Biochemist: A leucine sits beside two acidic residues on one helix of our target, a CGNR zinc finger domain protein from Actinomycetes. What faces it?

Target: MATQQPGAEQCPPSVCESSDLLLGFVNTGPWGGNPETMDGAEGLTAWLTRAGLLDTDAGAEAEVTGADAAAARELRDAFTMIFRAHSGCEDGLEALPSAERYVQRVAQRYPLVPQLSAEGCRLVPAQDGVLGGFGALFAAAADLAARGGWARLKVCKDPSCHRGFFDKTRNSSGLYCSTACSTRMAARAYRSRSKKSV

Starting nanobody, numbered sequentially: QVQLQESGGGLVQAGGSLRLSCAASGSISSLNNMGWYRQAPGKEREFVATILLFGRIKYADSVKGRFTISRDNAKNTVYLQMNSLKPEDTAVYYCAVTPPSFEPGVPSERYWGQGTQVTVSS

Structural biologist: That is target L21, and the binder's CDR2 and CDR3 both reach it. Every structure and binding outcome here is a computational estimate, with nothing measured.

Biochemist: Do R56G and F102W together help or hurt?

Structural biologist: They hurt, by prediction. In CDR3, W102 keeps the phenylalanine's contacts with target D20, L21, G24 and A51 but loses W47. In CDR2, glycine gives up the arginine's hydrogen bond to the target L53 backbone and its packing against P125 and G132. Either swap could be responsible.

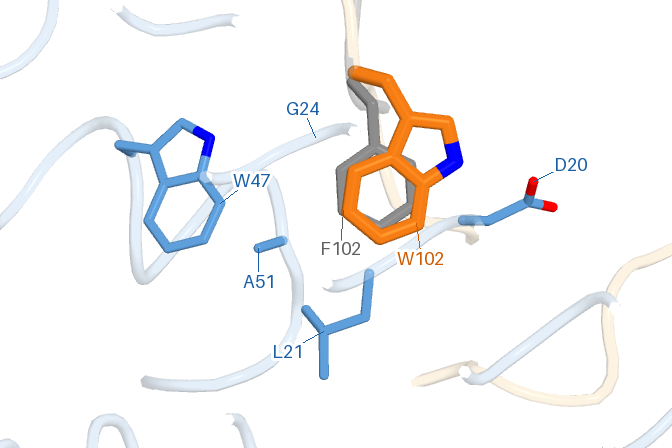
F102W beside target D20, L21, G24, W47 and A51, with the old side chain gray, the new orange and the target blue. Each close-up shows one of several predicted models, with close polar atoms joined by dashes; the text follows the consensus of the predictions, so the two can differ.

Biochemist: Do L53W, K58R and P100Y make the binder less effective?

Structural biologist: Yes, predicted binding falls. In CDR2, W53 loses target E17 and a backbone hydrogen bond with G52, bonding to A51 instead. R58 keeps the salt bridge to target E61 but drops D128. CDR3's Y100 spreads from target A51 onto R50 and G52. The bulkier rings may fit poorly, but neither is isolated.

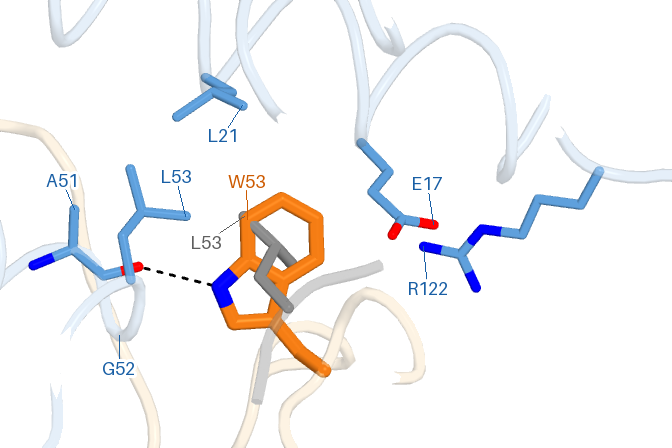
L53W near target E17, L21, A51 and G52.

Biochemist: Would F54L with S101P compromise the hold?

Structural biologist: Very likely: the prediction is far worse, with no reliable pose. Binder F54 normally covers target L21, A136, A139 and A140, while S101 pairs backbones with target R50. Proline lacks an amide hydrogen and could disrupt that pairing, though the leucine may contribute.

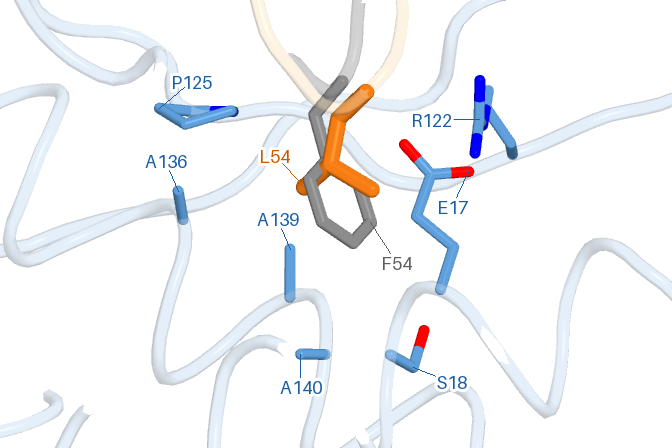
F54L near target P125, A136, A139 and A140.

Biochemist: Do I57T and K58R bring stronger binding?

Structural biologist: No, predicted binding roughly matches the working design, still our starting sequence. Binder position 57 makes no lasting contact either way. R58 bridges to target E61 without D128, so that second bridge seems dispensable.

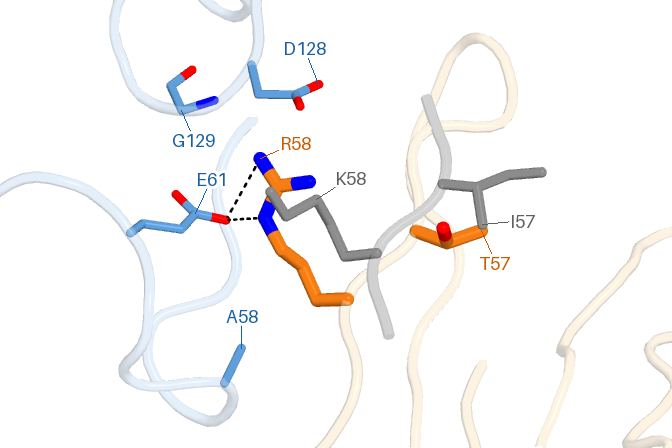
K58R and I57T with target A58, E61 and D128.

Biochemist: Does N33D, in CDR1, help or hurt?

Structural biologist: It hurts badly in the prediction, leaving no trustworthy pose. The asparagine rests against target G52. Aspartate is nearly the same shape, so charge is the likely problem, perhaps because this loop also carries target D55 and D57.

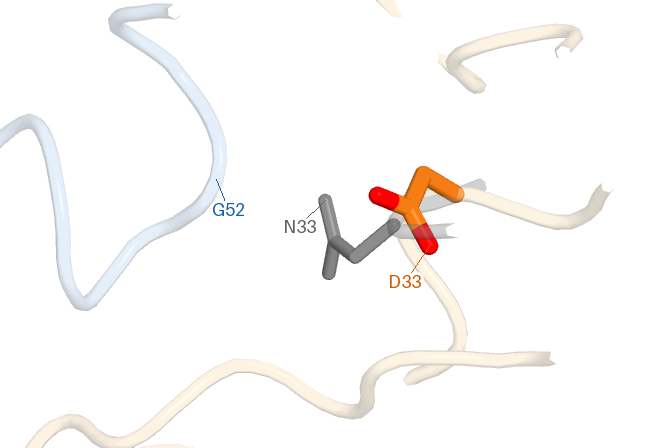
N33D beside target G52.

Biochemist: Is the binder less effective with G55R and S108D?

Structural biologist: Yes, it is expected to be. Binder G55 only grazes target Q115 and R122; arginine hydrogen-bonds to Q115 but puts positive charge beside R122. CDR3's D108 leans more closely on target R50 than serine does. Repulsion or lost glycine flexibility might explain the drop.

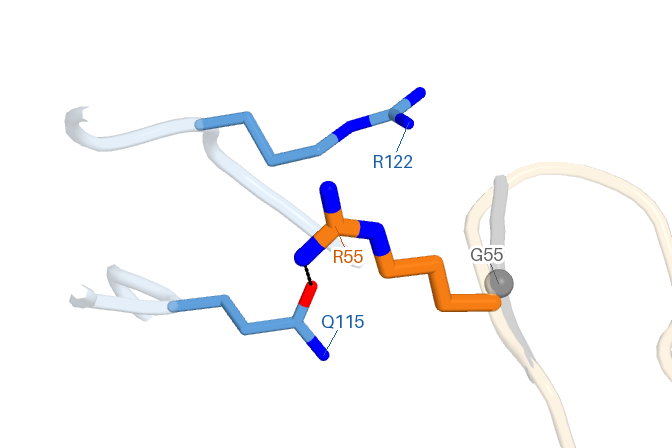
G55R beside target Q115 and R122.

Biochemist: Would F102H loosen the hold?

Structural biologist: Unlikely; the modelled hold stays about the same. Histidine loses target L21 and W47, keeps D20, G24 and A51, and hydrogen-bonds to the D20 backbone. That bond may offset the reduced packing.

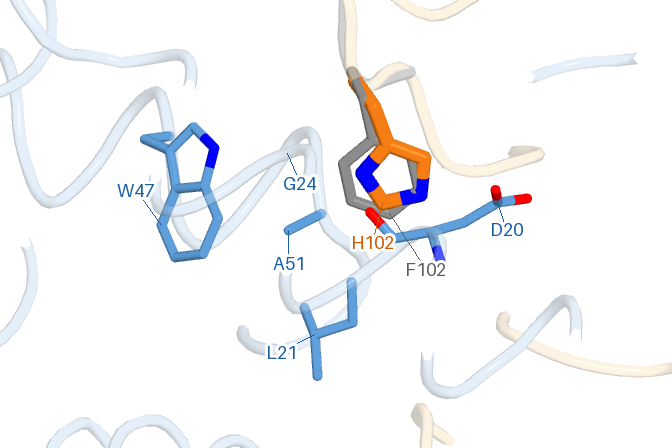
F102H among target D20, L21, G24, W47 and A51.

Biochemist: Do L53E, S101W and S108N strengthen binding?

Structural biologist: No, predicted binding weakens sharply, and no dependable pose emerges. Glutamate replaces a leucine that touches target E17, inviting repulsion. Tryptophan could crowd the backbone pairing with target R50, which binder S108 merely brushes. The blame cannot be divided.

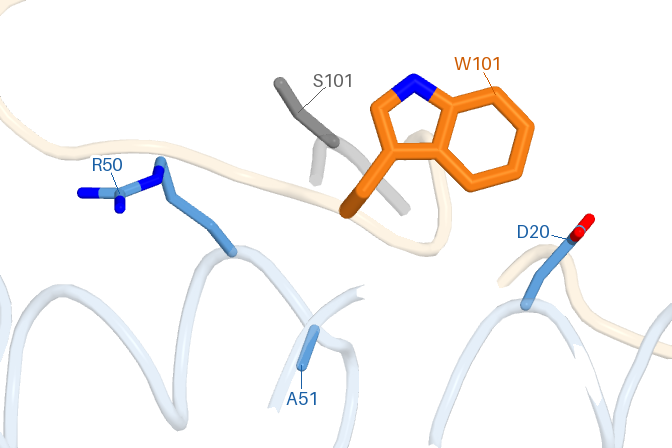
S101W laid onto the working design's pose, near target D20, R50 and A51.

Biochemist: K58E with P99W: help or hurt?

Structural biologist: Hurt, as computed. Reversing the binder's charge removes the bridges to target E61 and D128, and probably repels both. CDR3's P99 skims target R50, while tryptophan finds no stable partner. Charge is the plausible cause, though the swaps are entangled.

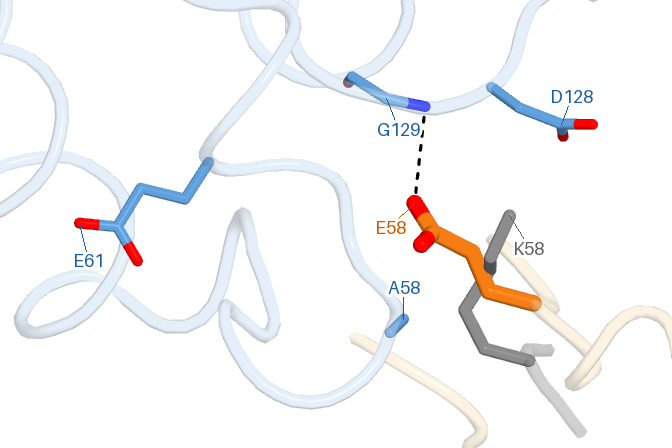
K58E near target A58, E61, D128 and G129.

Biochemist: Does L53V make the binder less effective?

Structural biologist: No, about equally effective by prediction. The shorter valine loses target E17, L21, L53 and the G52 backbone bond, only grazing R122. The contacts don't explain why that costs so little.

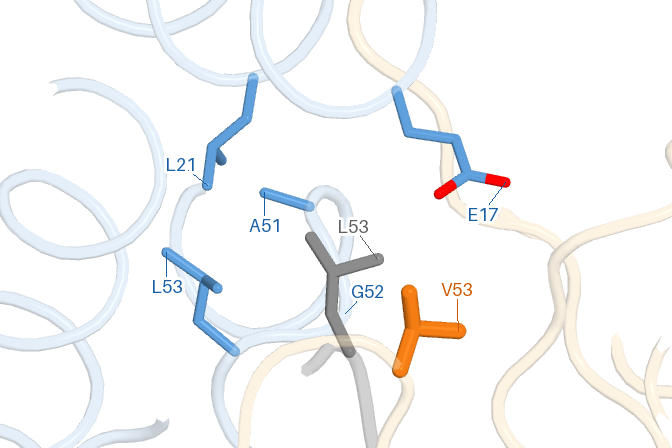
L53V near target E17, L21, G52 and L53.

Biochemist: Would L52N compromise the hold?

Structural biologist: Unlikely; the computed hold is much the same. This CDR2 leucine lies against target L54 and D55, while asparagine makes no consistent contact. Neighbouring binder backbone gains hydrogen bonds to target R122 and Q115, possibly compensating.

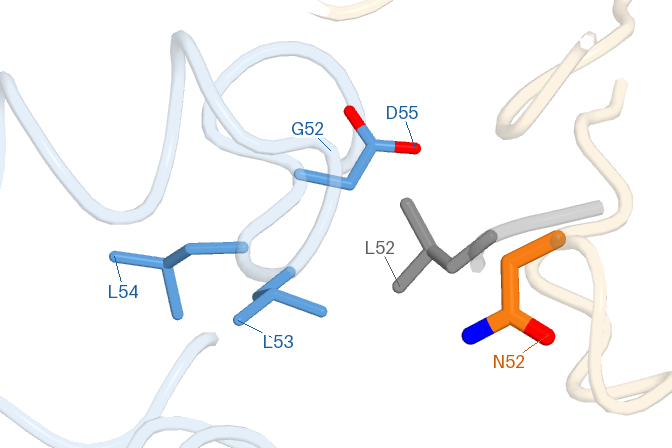
L52N near target G52, L53, L54 and D55.

Biochemist: Does L52I give stronger binding?

Structural biologist: No, predicted binding is about level. Isoleucine keeps target D55 and trades L54 for L53. Binder position 52 appears tolerant of both shape and polarity.

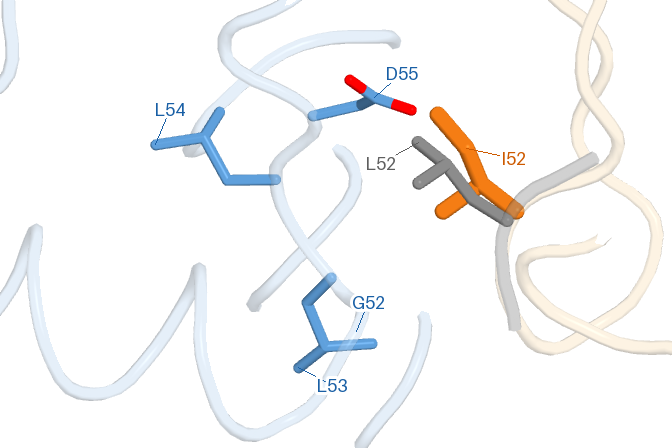
L52I near target L53, L54 and D55.

Biochemist: Do L53R and F54M help or hurt?

Structural biologist: They help, by prediction, and become the working design. R53 leaves target E17 and L21, hydrogen-bonds to the A51 backbone and rests on G52 and L53. M54 only skims the patch around target A136 and A139, and binder R56 loses contacts. Flexible side chains may settle more easily, but the contacts don't account for the gain.

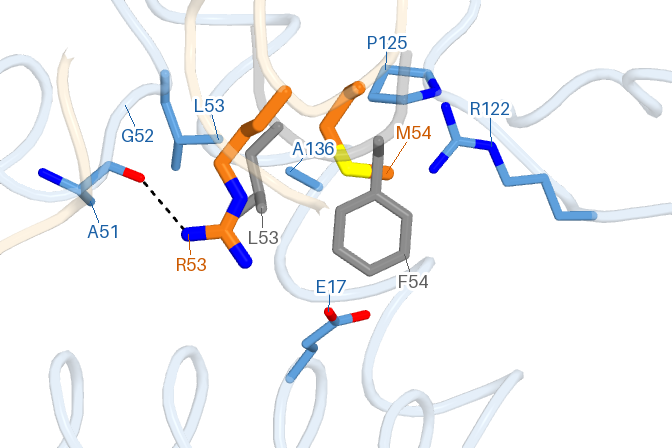
F54M and L53R near target A51, G52, L53, P125 and A136.

Biochemist: Is the binder less effective with L31V?

Structural biologist: No, it is predicted to be more effective, so V31 stays. Both side chains touch target E17 from CDR1. The smaller, branched valine may fit better, though no new contact shows why.

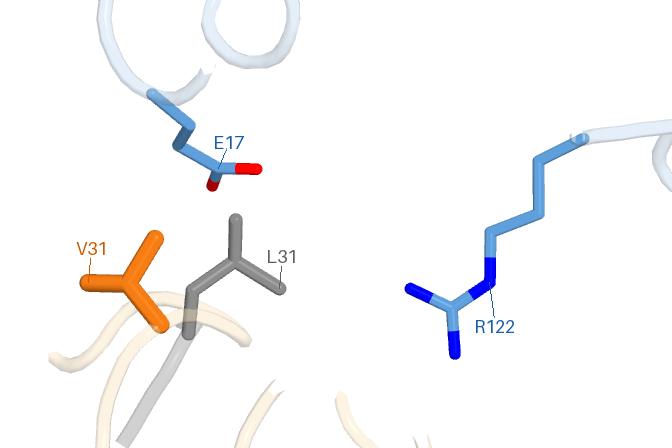
L31V with target E17 and R122.

Biochemist: Would N33I, R53L and P99L compromise the hold?

Structural biologist: Unlikely; the modelled hold tightens, and all three carry forward. I33 loses a hydrogen bond to target G52 but still lies against it. The restored binder L53 trades its A51 bond for G52 backbone pairing and adds E17 contact. Position 99 has no lasting contact before or after. The pose shifts, bringing binder V31 onto target C16 and binder M54 onto E17. A closer fit against that helix may be the benefit, with no single swap credited.

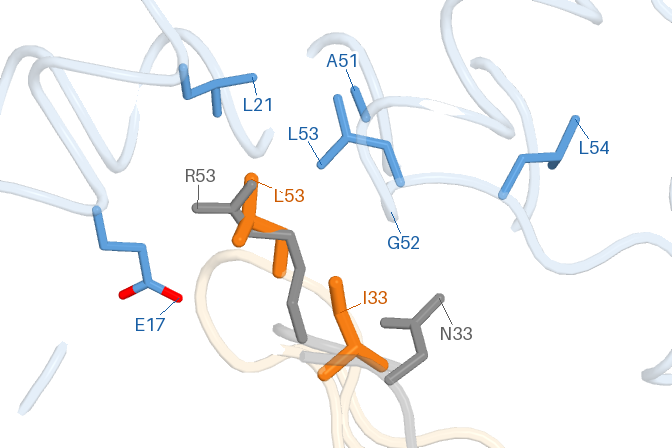
R53L and N33I near target E17, L21, G52 and L53.

Biochemist: Do V31K and L53V bring stronger binding?

Structural biologist: No, predicted binding weakens. K31 gains a salt bridge with target D20 but loses C16, and V53 loses target L21. Valine at 53 is tolerated in an earlier round, which points toward the lysine, although the pose has since changed.

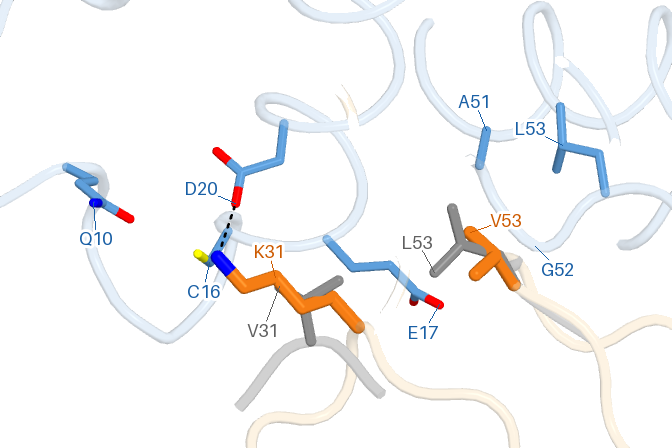
L53V and V31K near target C16, E17, D20 and G52.

Biochemist: Does V106S help or hurt?

Structural biologist: Neither, by prediction. Both residues only brush target R50 from CDR3, so polarity probably matters little there.

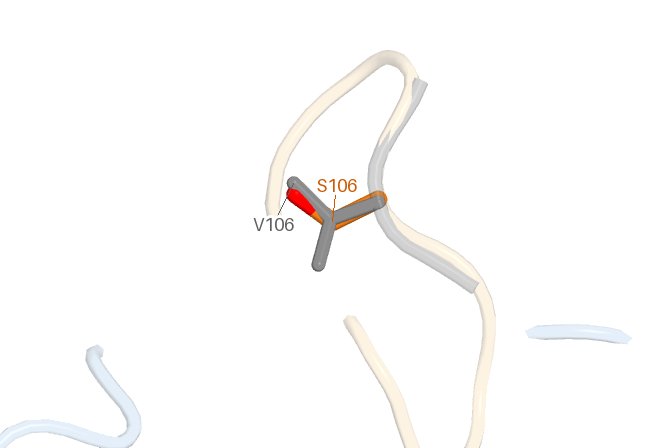
V106S, with no target residue close enough to draw.

Biochemist: Which design comes out best overall?

Structural biologist: The working design, which differs from the start by L31V, N33I, F54M and P99L. It has a confidently modelled interface and far better predicted binding.

Its sequence: QVQLQESGGGLVQAGGSLRLSCAASGSISSVNIMGWYRQAPGKEREFVATILLMGRIKYADSVKGRFTISRDNAKNTVYLQMNSLKPEDTAVYYCAVTLPSFEPGVPSERYWGQGTQVTVSS

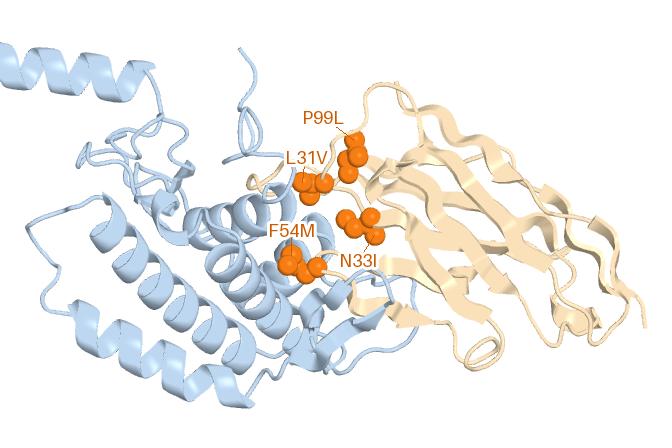
The final complex, target pale blue and binder pale orange, with changed side chains as orange spheres.

Biochemist: So what does this target want?

Structural biologist: The predictions favor nonpolar side chains around target L21 and the G52 loop: compact V31, I33, L53 and flexible M54, which also covers target A136, A139 and A140. A ring at binder 102, phenylalanine or histidine, sits by target D20 and G24. Backbone bonds tie binder L53 to target G52 and binder S101 to target R50.

Around that core, they favor complementary charges. Binder R56 meets target D128, K58 meets E61, R110 meets D55 and D57, and E103 meets R163. Binder positions 52, 57 and 106 tolerate the swaps tried.

The clearest thing to avoid is aspartate at binder 33. Acids at 53 or 58, lysine at 31, arginine at 55, and proline or tryptophan at 101 are also suspect, though each appears only alongside other swaps.